# Nanobody mutations against an EfeO-type cupredoxin-like domain

A valine on a β-strand, with glutamates and an arginine nearby, marks the site studied here. The target is an EfeO-type cupredoxin-like domain-containing protein from the Bacteroidota/Chlorobiota group, and the binder is a 121-residue nanobody. All structures and outcomes are computed predictions, with no experimental check.

Target sequence: MTPEDGAGHGVTMQDGVQVVEITAGASGYEPGQITLQAGVPARLIFTRTTPSACLEQVMIPDFGIEATDLPMNEPVVIEFTPTEAGTFSFICGMNMQHGTLVVQS

Starting nanobody: QVQLVESGGGLVQAGGSLRLSCAASGFTDNIFSMHWYRQAPGKEREWVAAIFVGLNLIHYADSVKGRFTISRDNAKNTVYLQMNSLKPEDTAVYYCNVKQRIGLNRNRNYWGQGTQVTVSS

Modelled complex:
């Protein structure tokens, strides 16, 4: 609501931070696409619910987030500030599952 | 020197309650999250609950939601697990885990020695 622009679908603003919960499940990432505002700190909370080896790790290479372990059923918090508008990916450790990260000005 | 000391385990009848404690010492204001895990004989360790310090974020495994409550004493760096409506399948060694922030998105894990919880039917 306020700020009136900038929050993407499924994004919740908390104390000036864009918070998104993401499930790494049997069908890949849910949601499969997230939209963030450039220059606003982001907090992605991943929970893996599948034994798939690929989804045991997540990466966001374009924003310097190296392979991060996602233990089964345990929420994992990844924080960064997306500084550049564009369309990027978050990917599993074996680069076989992809999610879309849209960053808007 | 970092130490994690669990206590509060024991033998309890099904439907009963226990309160576990984990005293965390030797940390210097860089605790990111405090967790409980459990491991039954012959099974893999499973995550139970977490409290993320400073984020006002508490999560539970589906198997314990509504029965277990995690909480923290800020002054003592002590995390608690209130376990109500206990079932025989809750029988396990319960481990305290602290994740210490050592960089952006980087944590170091510390584990306690565990405390036994046995729920008889």
């Amino acid at each position: 609501m306020t700020p009136e622009d900038g929050a993407g679908h499924g994004v919740t603003m908390q104390d000036g931070v864009q918070v998104v919960e993401i499930t790494a499940g049997a069908s890949g990432y849910e949601p499969g696409q997230i939209t963030l505002q450039a220059g606003v700190p982001a907090r992605l909370i991943f929970t893996r619910t599948t034994p798939s080896a690929c989804l045991e790790q997540v990466m966001i290479p374009d924003f310097g987030i190296e392979a991060t372990d996602l233990p089964m059923n345990e929420p994992v918090v990844i924080e960064f500030t997306p500084t550049e508008a564009g369309t990027f990916s978050f990917i599993c450790g074996m680069n076989m599952q992809h999610g879309t990260l849209v960053v808007q000005s | 020197q970092v130490q994690l000391v669990e206590s509060g385990g024991g033998l309890v009848q099904a439907g009963g309650s226990l309160r576990l404690s984990c005293a965390a010492s030797g940390f210097t204001d860089n605790i990111f999250s405090m967790h409980w895990y459990r491991q039954a004989p012959g099974k893999e360790r499973e995550w139970v609950a977490a409290i993320f310090v400073g984020l006002n974020l508490i999560h539970y495994a589906d198997s314990v939601k509504g029965r277990f409550t995690i909480s923290r004493d800020n002054a003592k760096n002590t995390v608690y697990l209130q376990m109500n409506s206990l079932k025989p399948e809750d029988t396990a060694v319960y481990y305290c885990n602290v994740k210490q922030r050592i960089g952006l998105n980087r944590n170091r894990n510390y584990w306690g020695q565990g405390t036994q919880v046995t729920v008889s039917s």

Numbering runs sequentially along each chain and follows no antibody scheme. At the start, binder Phe32 (CDR1), Phe52 and Leu55 (both CDR2) gather around target Val77. Binder Tyr37, Trp47, His59 and Lys99 meet the target loop from Asn73 to Pro75, while Arg101 and Asn105 of CDR3 engage target Glu79.

Each mutant is made from, and compared with, the best design so far, called the template. All mutations are in the binder.

## 1. p.Arg101Asn and p.Asn105Leu

The prediction for p.Arg101Asn with p.Asn105Leu is that binding is sharply down. In the template, binder Arg101 forms a salt bridge with target Glu79, while binder Asn105 rests against target Ile78 and Glu79 and hydrogen-bonds to the latter's backbone. The mutant cannot be placed reliably. Losing both polar links is a plausible cause, but their shares cannot be separated.

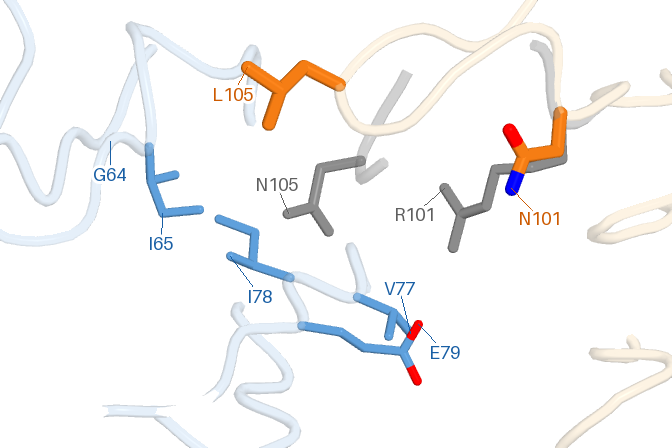
Mutations p.Arg101Asn and p.Asn105Leu laid onto the template's pose, with old side chains gray, new ones orange and target residues, including Ile78 and Glu79, blue. Here and below, any dashes link polar atoms that lie close in one sampled model; a bond that most other predictions lack is treated as absent in the text.

## 2. p.Leu55Phe

Engineered into the template, p.Leu55Phe is predicted to tighten binding. Both side chains at this CDR2 position lie against target Arg43 and Val77. With the partners unchanged, the gain may come from a flat ring covering the arginine and valine better than branched leucine does. This mutant becomes the template.

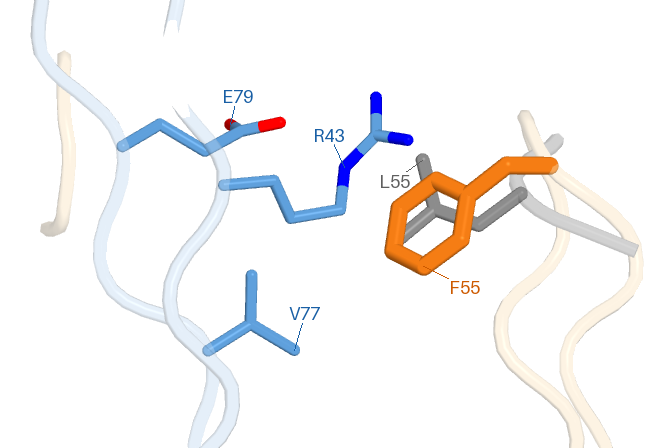
Mutation p.Leu55Phe beside target Arg43, Val77 and Glu79.

## 3. p.Phe32Met and p.Phe52Ile

Between the template and the mutant carrying p.Phe32Met and p.Phe52Ile, the better predicted binder is the template, by far. Both positions keep their partners, with binder Met32 adding target Glu79 and binder Ile52 adding target Ile45. Binder Phe55, however, leaves target Val77 for Gln14 and Val17. The new contacts apparently cannot make up for disrupting the aromatic cluster around target Val77.

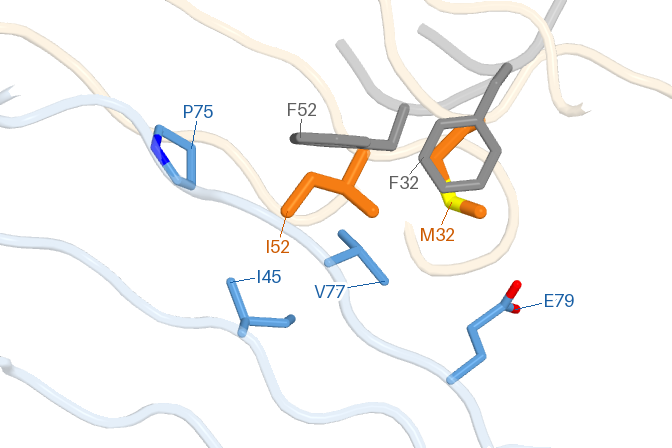
Mutations p.Phe32Met and p.Phe52Ile with target Ile45, Pro75, Val77 and Glu79.

## 4. p.Leu57Met and p.Asn107Tyr

It seems that p.Leu57Met and p.Asn107Tyr, placed together in the template, are favorable to predicted binding. In CDR2, Met57 sits on target Ile45 as leucine does. In CDR3, Tyr107 grazes target Val77 and Glu79, where asparagine has no lasting contact. The salt bridge from binder Lys99 to target Glu74 is lost. Either new side chain could improve the fit, and both are carried forward in the new template.

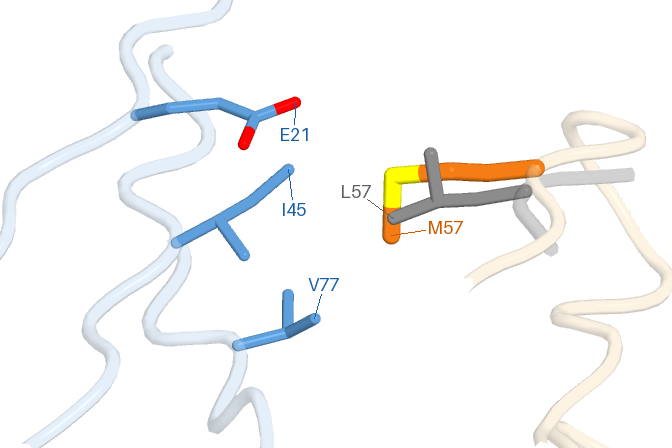
Mutation p.Leu57Met near target Glu21, Ile45 and Val77.

## 5. p.Phe55Ser

When introduced into this binder, p.Phe55Ser severely impairs predicted binding. In the current template, binder Phe55 covers target Arg43 and Val77 and makes a backbone hydrogen bond to target Gln14. Serine only brushes target Gln14 and Arg43, and is probably too small and polar to replace the ring.

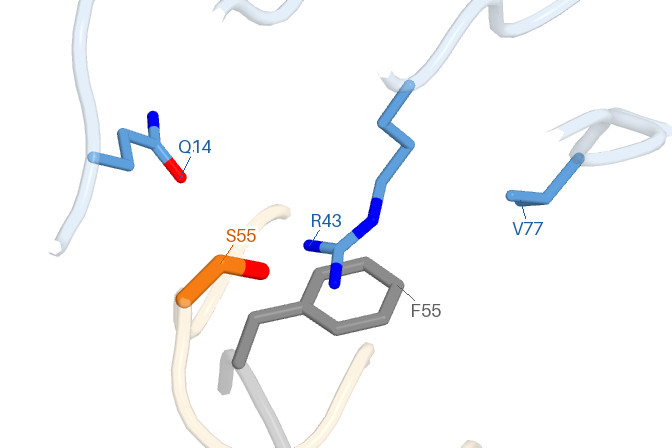
Mutation p.Phe55Ser with target Gln14, Arg43 and Val77.

## 6. p.Tyr107Ile

For p.Tyr107Ile, the computed call is that binding is down. Binder Tyr107 lightly touches target Val77 and Glu79, whereas isoleucine finds no stable partner. The bridge from binder Lys99 to target Glu74 returns without making up the loss. The tyrosine thus appears useful, although its faint contacts hardly explain why.

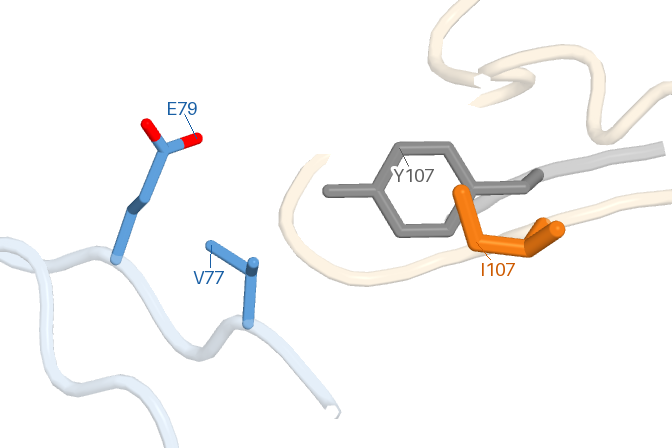
Mutation p.Tyr107Ile near target Val77 and Glu79.

## 7. p.Phe32His and p.Met57Leu

Built into the template, p.Phe32His and p.Met57Leu are expected to loosen binding. Binder His32 still meets target Val77, and the restored Leu57 still meets target Ile45, so the contacts do not explain the drop. The more polar histidine may suit valine less well, or methionine may fit better than leucine.

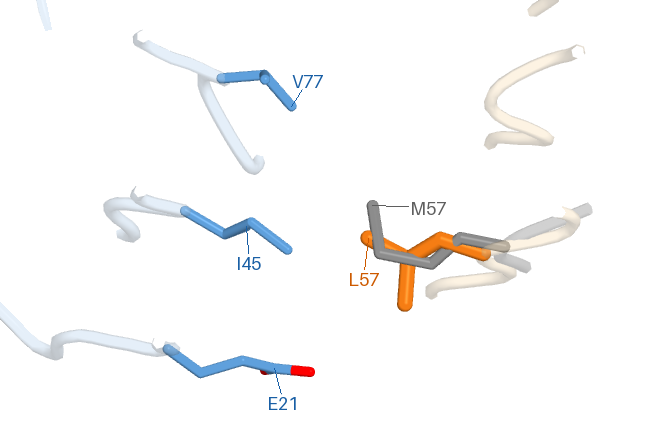
Mutation p.Met57Leu near target Glu21, Ile45 and Val77.

## 8. p.Asn105Ser

Of the template and the p.Asn105Ser mutant, the template is predicted to bind much better. Serine loses the asparagine's hydrogen bond to the backbone of target Glu79 and only skims target Ile65, Thr68 and Ile78. Binder Trp47 also loses target Asn73. Serine can form hydrogen bonds, but it is probably too short to make this one.

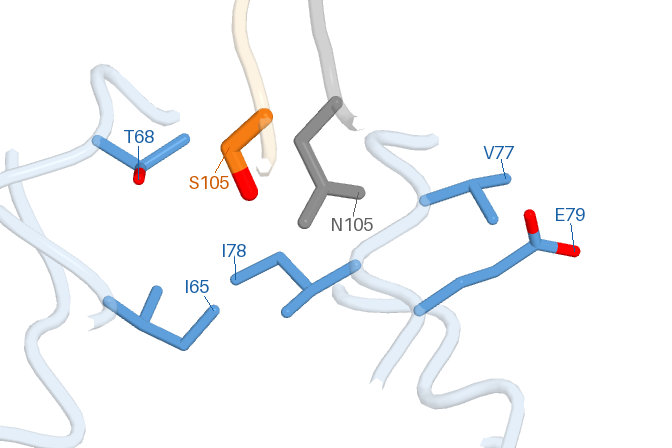
Mutation p.Asn105Ser among target Ile65, Thr68, Ile78 and Glu79.

## 9. p.Phe55Ser and p.Arg101Asn

Together, p.Phe55Ser and p.Arg101Asn appear highly unfavorable to modelled binding. They remove the binder's ring over target Arg43 and Val77 and its positive charge facing target Glu79, and no dependable binding mode emerges. The serine is already very costly in mutant 5, so the asparagine's share is uncertain.

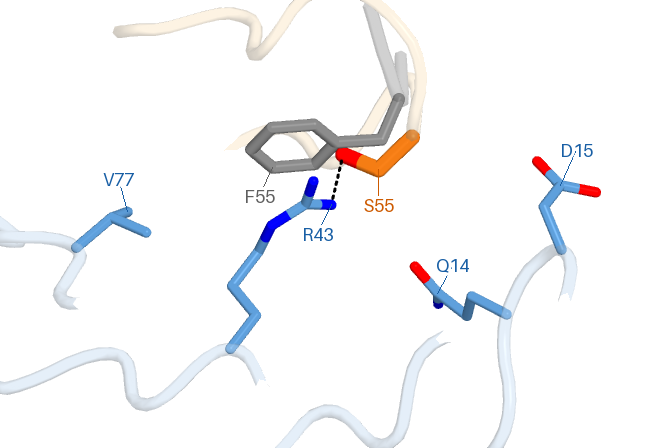
Mutation p.Phe55Ser with target Gln14, Asp15, Arg43 and Val77.

## 10. p.Phe52Asp and p.Phe55Glu

Introducing p.Phe52Asp and p.Phe55Glu greatly impairs predicted binding. In the template, these CDR2 rings together cover target Pro75, Val77 and Arg43. The mutant has no trustworthy placement. Carboxylates are costly to strip of water, which probably makes them poor partners for the proline and valine, even with an arginine nearby.

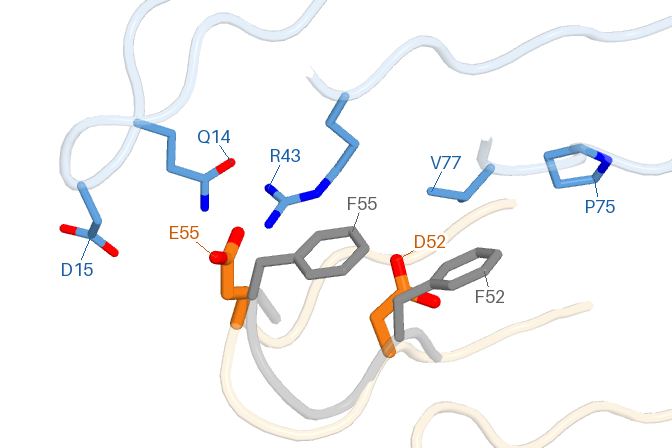
Mutations p.Phe52Asp and p.Phe55Glu laid onto the template's pose, with target Arg43, Pro75 and Val77.

## 11. p.Arg101Tyr

The call for p.Arg101Tyr is that predicted binding is down. The salt bridge to target Glu79 disappears, and tyrosine makes no persistent contact in its place. Binder Asn105 also stops packing against that glutamate, and binder Trp47 loses target Asn73. Arginine's charge and reach may therefore help seat the wider interface.

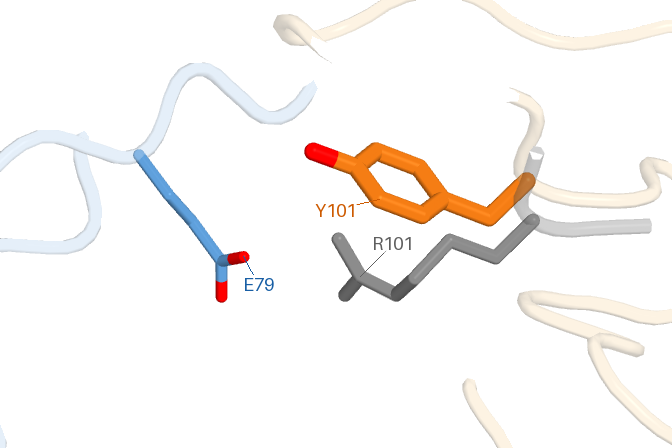
Mutation p.Arg101Tyr with target Glu79.

## 12. p.Phe32Tyr and p.Asn105Asp

Engineered into the template, p.Phe32Tyr and p.Asn105Asp greatly loosen modelled binding. Binder Tyr32 only grazes target Val77 and Glu79. Binder Asp105 loses the backbone hydrogen bond and keeps only glancing contacts, while neighboring Leu104 reaches target Ile65. Aspartate lacks the amide's hydrogen-bond donor and may be repelled by target Glu79, though the tyrosine could also contribute.

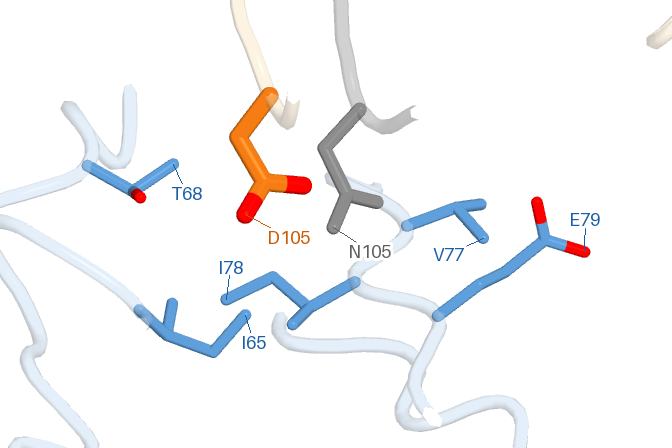
Mutation p.Asn105Asp among target Ile65, Thr68, Ile78 and Glu79.

## 13. p.Phe32His and p.Asn105Asp

Comparing the template with the mutant bearing p.Phe32His and p.Asn105Asp, the prediction strongly favors the template. The mutant's position is too uncertain to assign contacts. Weaker packing on target Val77 and loss of the bond to the target Glu79 backbone are plausible causes, but neither mutation is isolated.

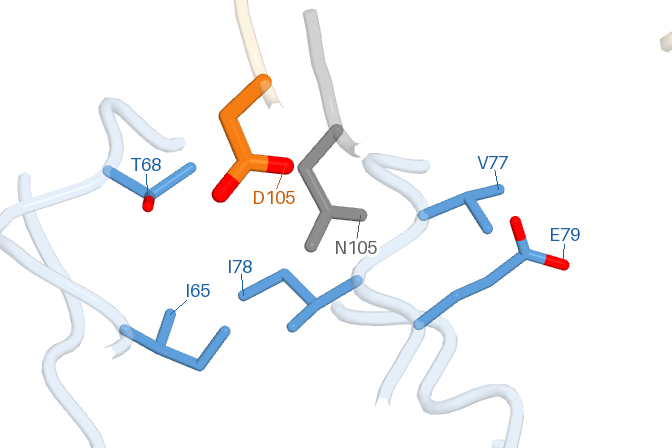
Mutation p.Asn105Asp with target Val77, Ile78 and Glu79.

## 14. p.Phe55Val and p.Asn105His

Placed in the template, p.Phe55Val and p.Asn105His seem very unfavorable to predicted binding. No reliable complex results. Valine is hydrophobic but may be too short to span target Arg43 and Val77, and histidine may not reproduce asparagine's geometry at the target Glu79 backbone.

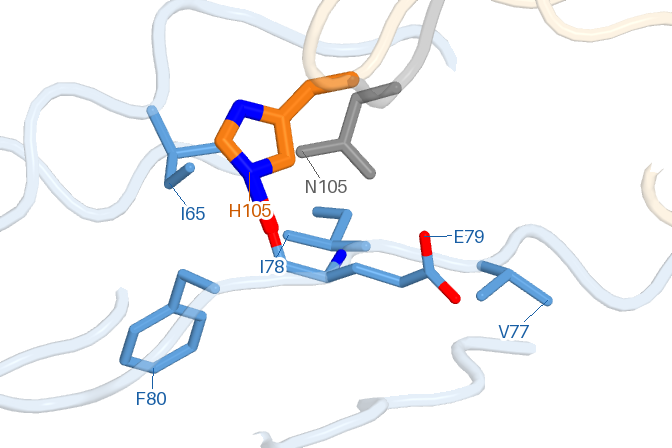
Mutation p.Asn105His near target Ile65, Ile78, Glu79 and Phe80.

## 15. p.Phe32Tyr and p.Asn105Thr

In this binder, p.Phe32Tyr with p.Asn105Thr is predicted to impair binding severely. Binder position 32 trades packing on target Val77 for a hydrogen bond to target Glu79. Binder Thr105 leaves target Ile78 and Glu79 and, along with binder Leu104, settles on target Ile65. The new hydrogen bond apparently does not repay the lost hold on the strand.

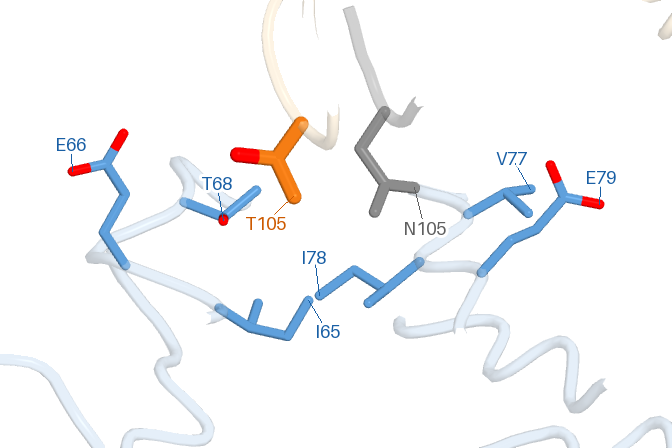
Mutation p.Asn105Thr with target Ile65, Glu66, Ile78 and Glu79.

## 16. p.Phe32Ile and p.Phe55Trp

For p.Phe32Ile with p.Phe55Trp, computed binding is far down. Binder Ile32 only brushes target Arg43, Val77 and Glu79. Binder Trp55 lies against target Gln14, Val19 and Arg43, off Val77, and binder Met57 gains target Glu21. Both mutations reduce contact with target Val77, which may explain the loss.

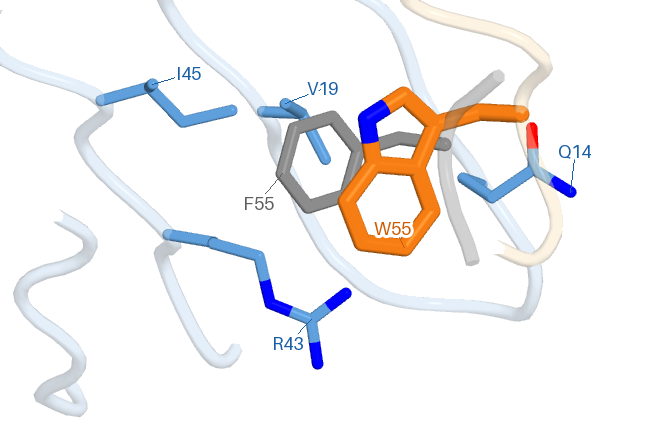
Mutation p.Phe55Trp, with the template laid onto the mutant's pose, beside target Gln14, Val19, Arg43 and Ile45.

## 17. p.Asn105Trp

Built into the template, p.Asn105Trp is expected to loosen binding greatly. Tryptophan spreads over target Gly64, Ile65, Glu66, Thr68 and Ile78, hydrogen-bonding to Thr68. Binder Lys99 regains its bridge to target Glu74, and binder Tyr107 bonds to the target Val77 backbone. The asparagine's link to target Glu79 is gone, however, and seems to matter more than all these additions.

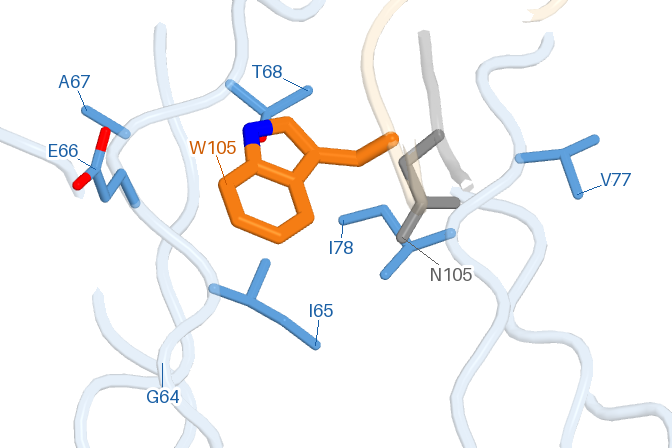
Mutation p.Asn105Trp among target Gly64, Ile65, Glu66, Thr68 and Ile78.

## 18. p.Asn105Thr

Between the template and the p.Asn105Thr mutant, the template is by far the better predicted binder. As in mutant 15, binder Thr105 and Leu104 rest on target Ile65, and the bond to the target Glu79 backbone is absent. Threonine alone is thus enough for a large loss, probably because its short, branched side chain cannot stand in for the amide.

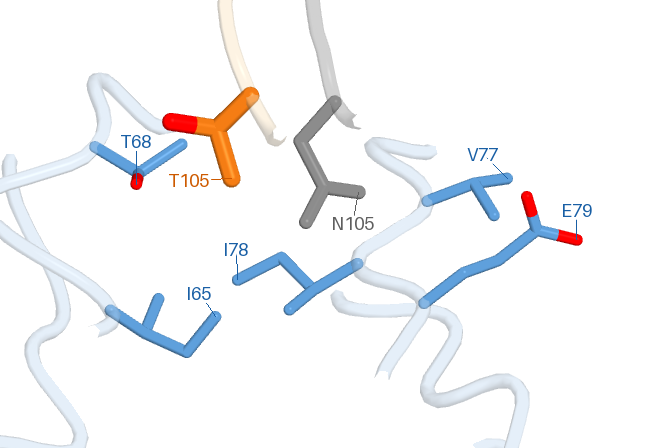
Mutation p.Asn105Thr near target Ile65, Thr68, Ile78 and Glu79.

## 19. p.Phe55Glu

It seems that p.Phe55Glu, placed in the template, is strongly unfavorable to predicted binding. Glutamate contacts target Gln14 and forms a salt bridge with target Arg43, but gives up target Val77. Binder Tyr107 gains a hydrogen bond to target Glu79, while binder Trp47 loses target Asn73 and binder Arg101 comes close to the like-charged target Arg43. Lost nonpolar packing and this repulsion probably outweigh the new polar pairs.

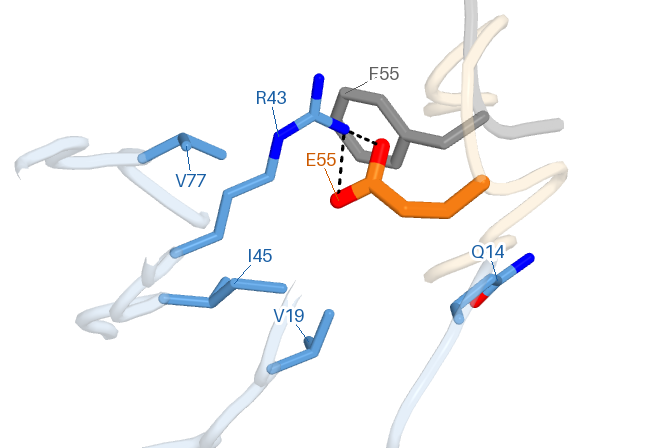
Mutation p.Phe55Glu with target Gln14, Arg43 and Val77.

## The best design

Mutant 4 is the best overall. It carries p.Leu55Phe, p.Leu57Met and p.Asn107Tyr, and is predicted to bind far better than the starting nanobody, with a confidently modelled interface.

Final sequence: QVQLVESGGGLVQAGGSLRLSCAASGFTDNIFSMHWYRQAPGKEREWVAAIFVGFNMIHYADSVKGRFTISRDNAKNTVYLQMNSLKPEDTAVYYCNVKQRIGLNRYRNYWGQGTQVTVSS

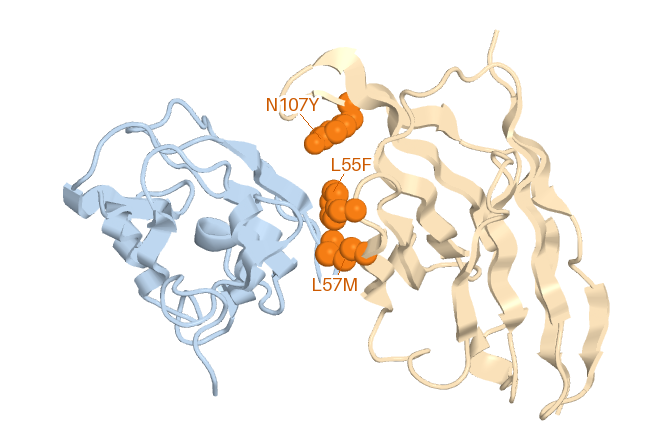
The whole final complex, with the target pale blue, the binder pale orange and side chains that differ from the start as orange spheres.

## What this target wants from a binder

The predictions favor phenylalanines at binder positions 32, 52 and 55, clustered around target Val77. The evidence is clearest at 55, where phenylalanine beats leucine, serine and glutamate in single mutations. Positions 32 and 52 change only in double mutants, so their preferences are less certain.

At target Glu79, the predictions favor binder Arg101 pairing with the side chain and binder Asn105 bonding to the backbone. Serine, threonine and tryptophan at 105 each cause a large predicted loss, which suggests that the amide's length and geometry matter.

Binder Met57, on target Ile45, and binder Tyr107 are favored as a pair, and tyrosine beats isoleucine at 107. Binder Tyr37, Trp47 and His59 hold the target's Asn73 to Pro75 loop, with His59 also bonding to target Glu21, and binder Leu104 rests on target Glu79. Alternatives at these positions are untested. The salt bridge from binder Lys99 appears dispensable.

The predictions argue against small or acidic residues in the aromatic cluster, against removing the charge at binder position 101, and against gaining contacts elsewhere at the expense of target Val77 or the Glu79 backbone.